Substitutions in an antibody Fv against translation initiation factor IF-1

The target, bacterial translation initiation factor IF-1: MTEHELRTAKVVKNLPNQLFELELGGGKRVKAHLADEMKLKFTRLLPGEEVKVEISPYDPGRGRIISRL

The starting Fv: VH: EVQLVESGGGVVQPGRSLRLSCAASGFTFSSYDMHWVRQAPGKGLEWVAVISNNGGQTYYADSVKGRFTISRDNSKSTLYLQMNNLRAEDTAVYYCAREGYYYDSLGFPSTLIYDYWGQGTLVTVSS VL: QSVLTQPPSVSAAPGQKVTISCSGSSSNIGSFSVSWYQQLPGTAPKLLIYDNNKRPSGIPDRFSGSKSGTSATLGITGLQTGDEADYYCGTEDIDSVYEVFGGGTKLTVL

Structure prediction before any mutation:
């Protein structure tokens, strides 16, 4: 099983294609989509909110938001 | 079969307006973000604008902001580009392009790609 | 200036192999996967490679792609005269909502 990197991130803004720009610690940024469970709940995120994000092991600029903190 | 067919190009004088259309077929148009990409004669590809699948978000290249408006009519499966105050540097072939939605084995979406392109429509801005 | 750097031209004889390079940075190729587009003379671009090394249906396996660090490479073996085209690399950049392109490489088959 591939190990997923989990990070805490802050929502910066919405992007097209249902993505969010997130800021990680140290000023690094990623683009992430909502995990399926969050999409099913019609989750809406506002700038400044904190989330847990899984970082892609293939494309470190991509992530998947799994929960609101 | 996915098809994208642009129309509305032509020769216009600087300062005039032109409206491009892109007729889509062979896929569920309302499920896809759509882009305009242009190519000046003998030059490379330049991104122009994107509109989200439901039309709620639009983004523009700096070179066209305030002059161009991207829109869509999902009931007609048609993408539009309204081009106002045209300049000579807007001379190009204009392509509509579909943003691809691919997922890897772990469920992460792929990097943004353009998986289908129309044939293009030529816009020439000259006196 | 293009965000991604490609050689302006390459050439080789029919049946030979060529590679086309694409050089970027950590904000694009280093963070996102690479695509390649083929533009035959007088036609629209067509997706040739996505996800660094995957081929859409209908693209023969003599086209290949790879990525290492902040650079990517398109490989074409068994060159045919019909491969004469412009080739563009593309990838996402952390600062873009669109795919950034290389400047394009003209392939001549002599």
């Amino acid at each position: 099983m591939t190990e997923h990197e989990l990070r805490t991130a802050k929502v910066v803004k919405n992007l097209p294609n249902q993505l969010f720009e997130l800021e990680l610690g140290g000023g690094k940024r990623v683009k992430a989509h909502l995990a399926d469970e969050m999409k099913l709940k019609f989750t809406r995120l506002l700038p400044g909110e904190e989330v847990k994000v899984e970082i892609s092991p293939y494309d470190p600029g991509r992530g998947r938001i799994i929960s609101r903190l | 079969e996915v098809q994208l067919v642009e129309s509305g190009g032509g020769v216009v004088q600087p300062g005039r307006s032109l409206r491009l259309s892109c007729a889509a077929s062979g896929f569920t148009f309302s499920s896809y973000d759509m882009h305009w990409v242009r190519q000046a004669p003998g030059k490379g590809l330049e991104w122009v604008a994107v509109i989200s699948n439901n039309g709620g978000q639009t983004y523009y290249a700096d070179s066209v902001k305030g002059r161009f408006t991207i829109s869509r009519d999902n009931s007609k499966s048609t993408l539009y580009l309204q081009m106002n105050n045209l300049r000579a540097e807007d001379t190009a072939v204009y392509y509509c392009a579909r943003e691809g939605y691919y997922y890897d084995s772990l469920g992460f979406p792929s990097t943004l790609i353009y998986d289908y392109w129309g044939q293009g429509t030529l816009v020439t801005v000259s006196s | 200036q293009s965000v991604l750097t490609q050689p302006p031209s390459v050439s080789a004889a029919p049946g030979q192999k060529v590679t086309i390079s694409c050089s970027g940075s950590s904000s694009n190729i280093g963070s996102f996967s690479v695509s390649w587009y083929q533009q035959l003379p007088g036609t629209a671009p067509k997706l040739l490679i996505y996800d660094n090394n995957k081929r859409p249906s209908g693209i023969p396996d003599r086209f290949s792609g790879s990525k290492s660090g902040t650079s990517a490479t398109l490989g074409i073996t068994g060159l045919q005269t019909g491969d004469e085209a412009d080739y563009y690399c593309g990838t996402e950049d952390i600062d873009s909502v669109y795919e950034v392109f290389g400047g394009g490489t003209k392939l001549t088959v002599l």

HC and LC mark the antibody's heavy and light chains, each numbered sequentially, and residues without either mark belong to the target. None of these antibodies was made or assayed, so all structures and outcomes are computed.

At the start, HC CDR3 lay across the stretch from Glu54 to Arg64, LC CDR3 ran along Arg29 to Lys31, and both chains met the turn at Pro16 and Asn17. Each round altered the incumbent, the best design so far.

Round 1. Judged against the starting design, HC L112H + LC I94L improved predicted binding. In CDR3, LC Ile94 had packed against Arg29, Val30 and Lys31, whereas leucine kept to Arg29 and made a backbone hydrogen bond with it. HC position 112, also in CDR3, lost a marginal touch on Arg62. Elsewhere, an unfavorable approach of LC Asp51 to Asp59 disappeared. Neither substitution could be credited alone, and both were carried forward.

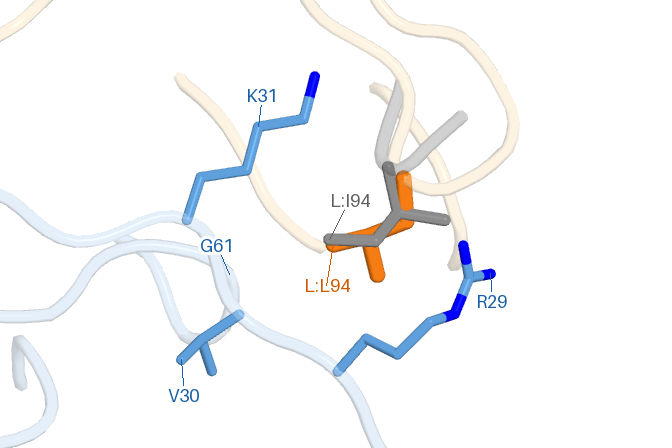
LC I94L beside Arg29, Val30 and Lys31, with the old side chain gray, the new one orange and target residues blue. These views use one predicted model apiece and draw its polar contacts as dashes; the description keeps to bonds found in a majority of the models.

Round 2. With HC L106S in place, the binder appeared to underperform the incumbent in the model. This CDR3 leucine had rested on His4, Pro57 and Tyr58, its backbone bonded to Arg64. Serine kept Pro57 and Tyr58 but lost the other contacts, suggesting that it was too small to span the patch.

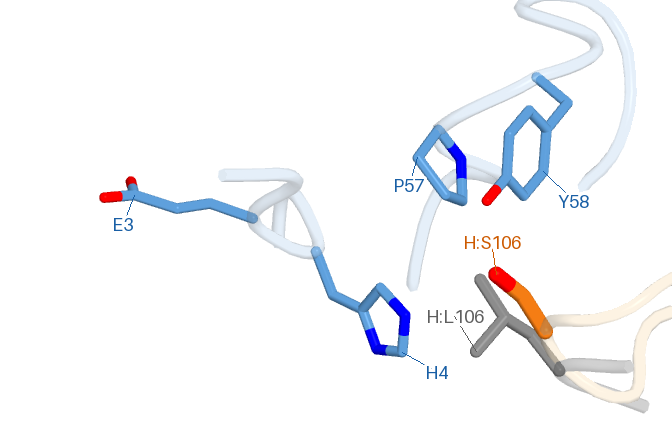
HC L106S with His4, Pro57 and Tyr58.

Round 3. Put simply, LC S31G + L94S was predicted to make the binder stick far less tightly. LC Ser31, in CDR1, had bonded backbone to backbone with Gly61, and LC Leu94 had held Arg29. The variant could not be placed reliably. Glycine may have loosened its loop, or serine may have offered too little nonpolar surface.

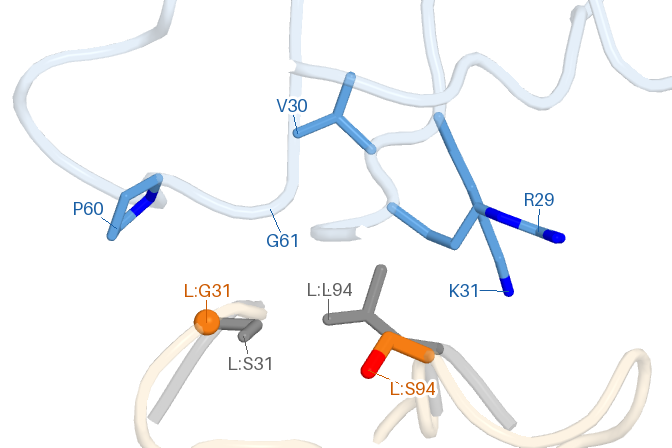
LC S31G + L94S near Arg29, Lys31 and Gly61.

Round 4. The binder was altered by LC S31I + L94K, and its predicted grip was greatly loosened. Again no dependable structure emerged. Lysine would have brought positive charge next to Arg29 and Lys31, while branched isoleucine might have disturbed the backbone pairing with Gly61. Either could have been responsible.

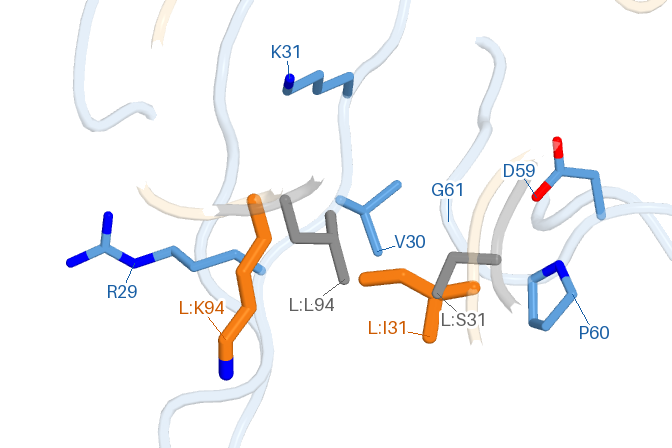
LC S31I + L94K near Arg29, Lys31 and Gly61.

Round 5. The HC S105L + L106H variant was expected to bind less tightly than the incumbent. HC Ser105 had only grazed Tyr58, and leucine there found no lasting partner. HC His106 retained the old leucine's contacts and added a hydrogen bond to Tyr58. The contacts did not explain the decline, though exposing a leucine or partly burying a polar ring can be costly.

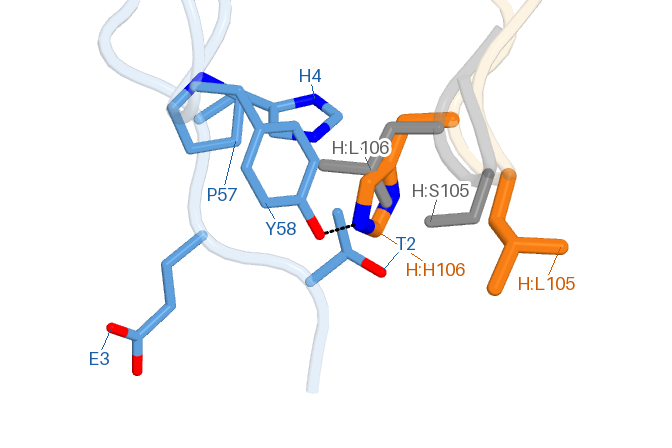
HC S105L + L106H with His4, Pro57 and Tyr58.

Round 6. Given HC N53T + LC L94F, the variant was expected to fall short of the incumbent. HC position 53, in CDR2, lost only a faint contact with Gln18. LC Phe94 spread across Arg29, Val30, Lys31 and Gly61, but backbone hydrogen bonds vanished, both its own to Arg29 and those of LC Asp93 and Ser96 to Lys31. The bulky ring may have pushed the loop out of register.

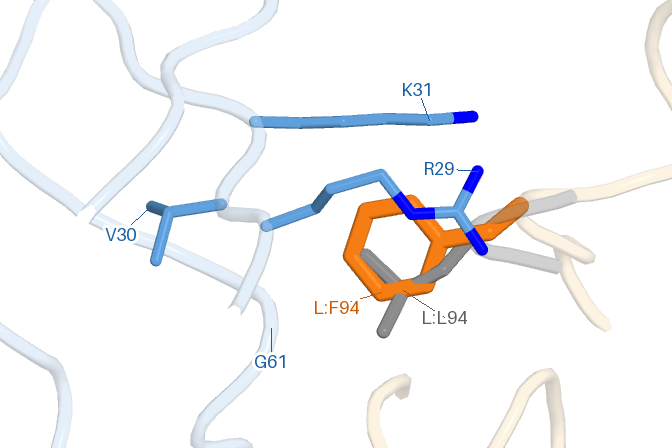
LC L94F with Arg29, Val30, Lys31 and Gly61.

Round 7. Judged against the incumbent, HC Q57Y + F108S sharply diminished predicted binding. HC Gln57 had merely skirted Asn14 to Gln18, but HC Phe108, in CDR3, had nestled among His4, Glu54 to Ser56 and Arg62 to Arg64. The variant's position was uncertain. Removing that ring seemed the likelier cause, although it was not tested alone.

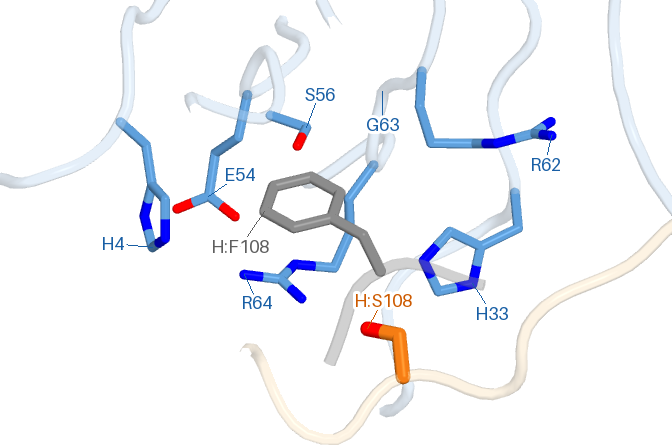
HC F108S, laid onto the earlier design's pose, with His4, Glu54, Ser56 and Arg62 to Arg64.

Round 8. With HC Y59Q + H112E in place, the binder appeared weaker than the incumbent in the model. HC Tyr59, in CDR2, had covered Leu15 and Pro16 and bonded to the backbone of Asn14 and Leu15. Glutamine kept only Pro16, while HC Glu112 merely brushed Arg62. Losing aromatic cover over the nonpolar turn was a plausible cost.

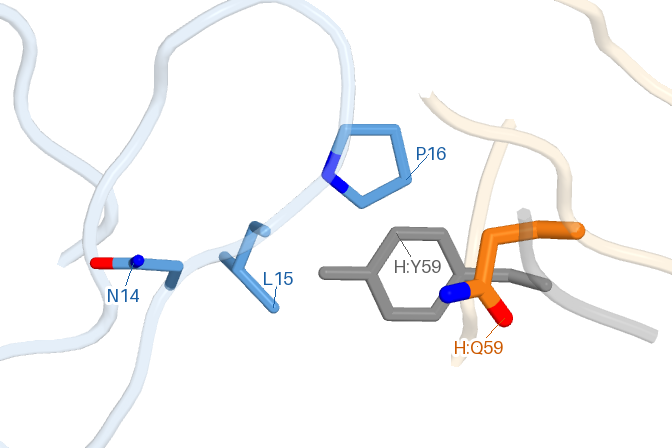
HC Y59Q with Asn14, Leu15 and Pro16.

Round 9. Put simply, HC F108L + LC S33T was predicted to make the binder stick much less tightly. LC Ser33 had hardly reached Asp59, whereas HC Phe108 had been deeply engaged. No trustworthy complex was obtained. Together with round 7, this suggested that the hollow beside Gly63 and Arg64 needed a broad, flat ring, though the LC substitution could have contributed.

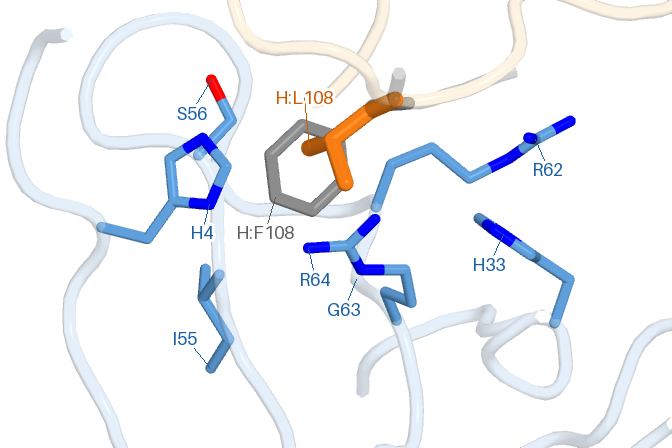
HC F108L with His4, Ile55, Ser56 and Arg62 to Arg64.

Round 10. The binder was altered by LC F32Q, and its predicted grip was severely loosened. This CDR1 phenylalanine had lain against Lys31, Gly61 and Arg62, and glutamine alone was enough to leave the binding mode unresolved. An aromatic face can cover the long stems of lysine and arginine, which a flexible amide probably could not.

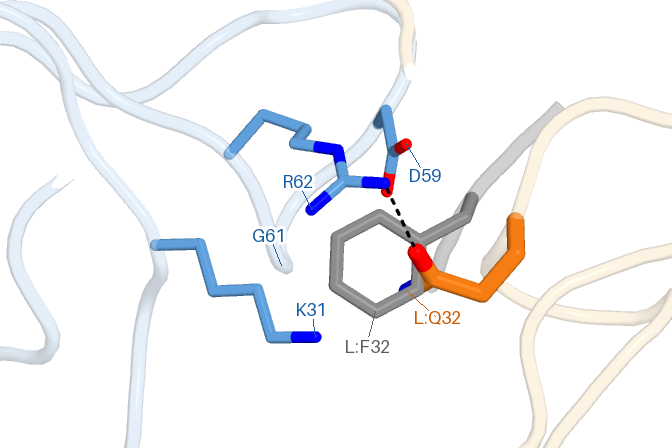
LC F32Q with Lys31, Gly61 and Arg62.

Round 11. The HC Y59F + LC V97D variant was expected to bind more tightly than the incumbent. HC Phe59 gave up tyrosine's hydrogen bonds but packed along Asn14, Leu15 and Pro16, so the hydroxyl seemed dispensable. In CDR3, LC Val97 had scarcely met the target, whereas aspartate formed a salt bridge with Lys13 and leaned on Leu15, despite the nearby negative Glu21. HC His112 also gained a hydrogen bond to Asn17. The pair entered the incumbent, their separate shares unknown.

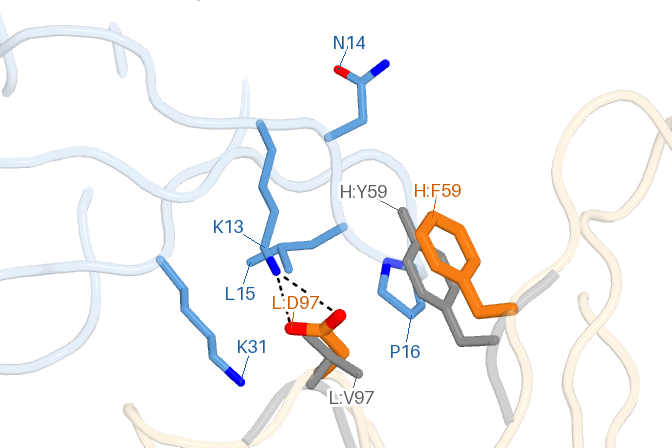
HC Y59F + LC V97D with Lys13, Asn14, Leu15 and Pro16.

Round 12. Given LC L94P, the variant was expected to fall far short of the incumbent. Leucine had packed on Arg29 and Val30, its backbone bonded to Arg29, but the proline variant could not be positioned with confidence. Proline lacks an amide hydrogen and restricts the backbone, which likely upset this pairing.

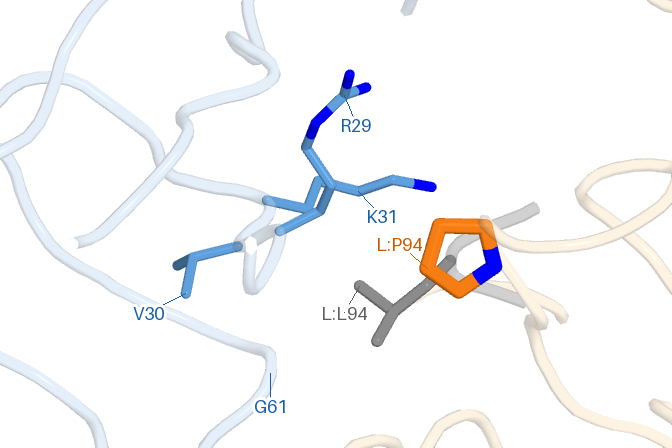
LC L94P with Arg29, Val30 and Lys31.

Round 13. Judged against the incumbent, HC F59N + D104G greatly diminished predicted binding. HC Asn59 lost the ring's hold on Asn14 to Pro16, and HC Gly104, in CDR3, lost aspartate's packing on Tyr58. The bond from HC His112 to Asn17 also went. Shrinking both side chains presumably weakened separate parts of the interface at once.

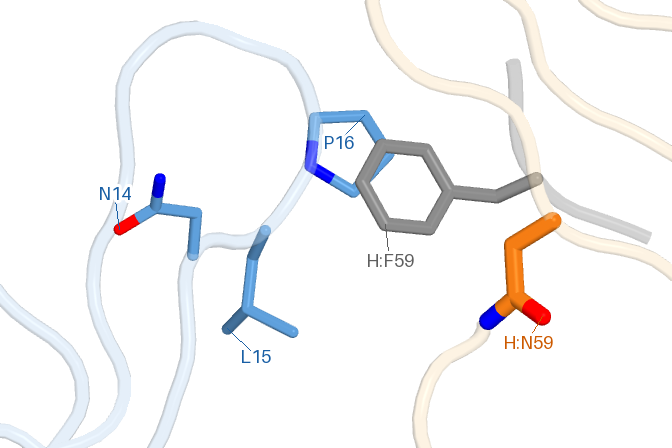
HC F59N with Asn14, Leu15 and Pro16.

Round 14. With HC D104F in place, the binder appeared to underperform the incumbent in the model. Phenylalanine packed on Tyr58 just as aspartate had, so the contacts offered no explanation. The larger nonpolar group may have stayed mostly exposed.

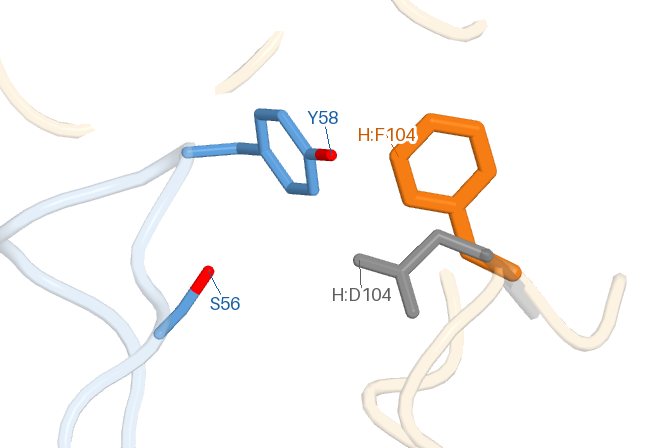
HC D104F with Ser56 and Tyr58.

Round 15. Put simply, HC L106D + LC L94S was predicted to make the binder stick far less tightly. HC Asp106 hydrogen-bonded to His4 and kept the Arg64 bond, but left Pro57 and Tyr58. LC Ser94 held nothing steadily, and neighboring LC Asp95 lost its salt bridge to Arg29. A new polar bond apparently could not repay the lost packing.

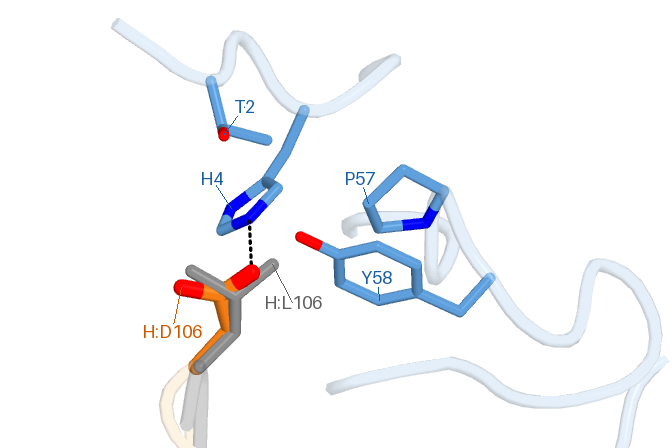
HC L106D with His4, Pro57 and Tyr58.

Round 16. The binder was altered by HC E99H, and its predicted grip was tightened. At the base of CDR3, glutamate had hydrogen-bonded to Asn17, whereas histidine packed against it. HC Phe108 also regained contact with His4. A largely neutral ring may have been cheaper to bury than a carboxylate. The substitution was kept.

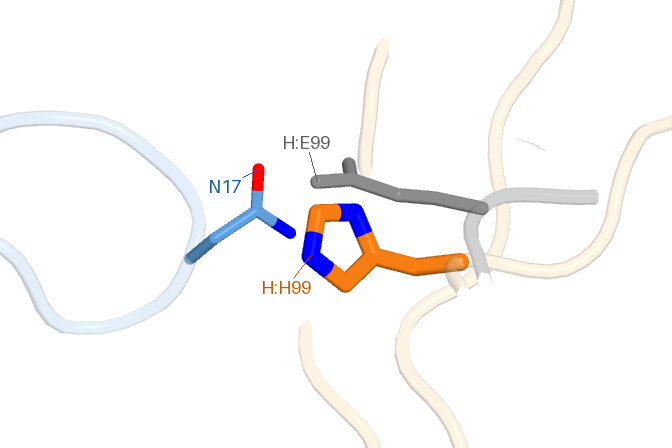
HC E99H with Asn17.

Round 17. The HC D104R + LC D95N variant was expected to bind about as well as the incumbent. HC Arg104 stayed on Tyr58 and formed a salt bridge with Asp59, but framework residue LC Lys67 lost its own bridge to that aspartate. LC Asn95 reduced the Arg29 salt bridge to a hydrogen bond. Gains and losses seemingly cancelled, and the incumbent stood.

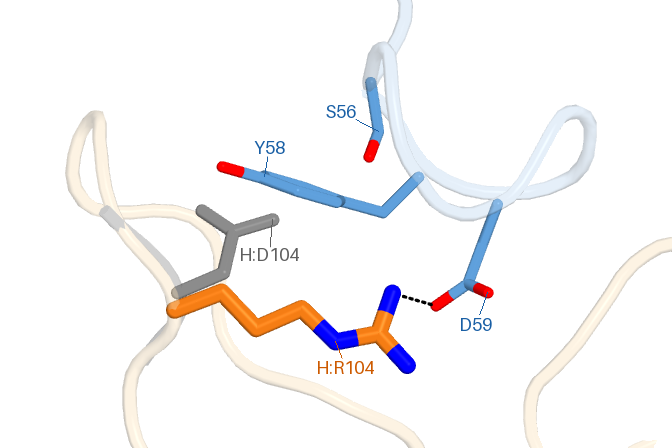
HC D104R with Ser56, Tyr58 and Asp59.

Round 18. Given HC D104R + LC L94I, the variant was expected to fall short of the incumbent. HC Arg104 again bridged to Asp59, and LC Ile94 kept leucine's contacts while adding Lys31. However, HC Leu106 slipped off Pro57 and Tyr58, and HC Phe59 off Asn14. Those losses may have outweighed the gains, but neither substitution was isolated.

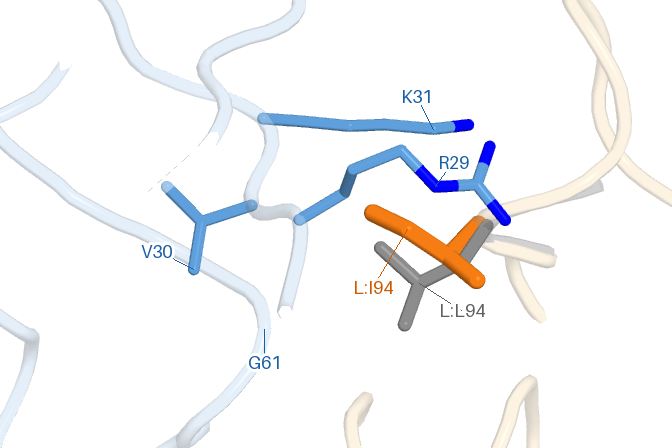
LC L94I with Arg29, Val30 and Lys31.

The best design came from round 16 and carried HC Y59F + E99H + L112H and LC I94L + V97D. It was predicted to bind far better than the starting Fv, through a confidently modelled interface.

Its sequence: VH: EVQLVESGGGVVQPGRSLRLSCAASGFTFSSYDMHWVRQAPGKGLEWVAVISNNGGQTFYADSVKGRFTISRDNSKSTLYLQMNNLRAEDTAVYYCARHGYYYDSLGFPSTHIYDYWGQGTLVTVSS VL: QSVLTQPPSVSAAPGQKVTISCSGSSSNIGSFSVSWYQQLPGTAPKLLIYDNNKRPSGIPDRFSGSKSGTSATLGITGLQTGDEADYYCGTEDLDSDYEVFGGGTKLTVL

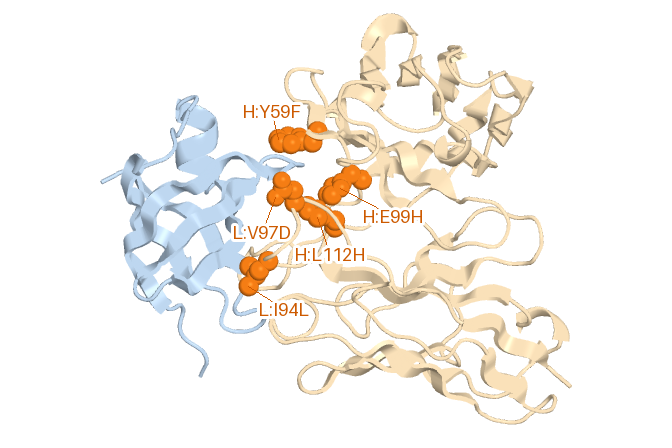
The final complex, with the target pale blue, the binder pale orange and side chains that differ from the start as orange spheres.

Against IF-1, the predictions favored aromatic rings at HC Phe108 beside Gly63 and Arg64, at LC Phe32 against Lys31 and Arg62, and at HC Phe59 over Leu15 and Pro16. They favored leucine at HC 106 on Pro57 and Tyr58, and at LC 94 along Arg29 with its backbone bond intact. Histidine suited HC 99 beside Asn17, which HC His112 also came to contact. Acidic LC Glu92, Asp95 and Asp97 met the basic Lys31, Arg62, Arg29 and Lys13, although none was tested alone.

The predictions argued against small or polar replacements for those phenylalanines and leucines, proline at LC 94, and extra nonpolar bulk at HC 104. Variants that replaced LC Ser31 or placed lysine or phenylalanine at LC 94 also fared poorly, though always alongside another substitution.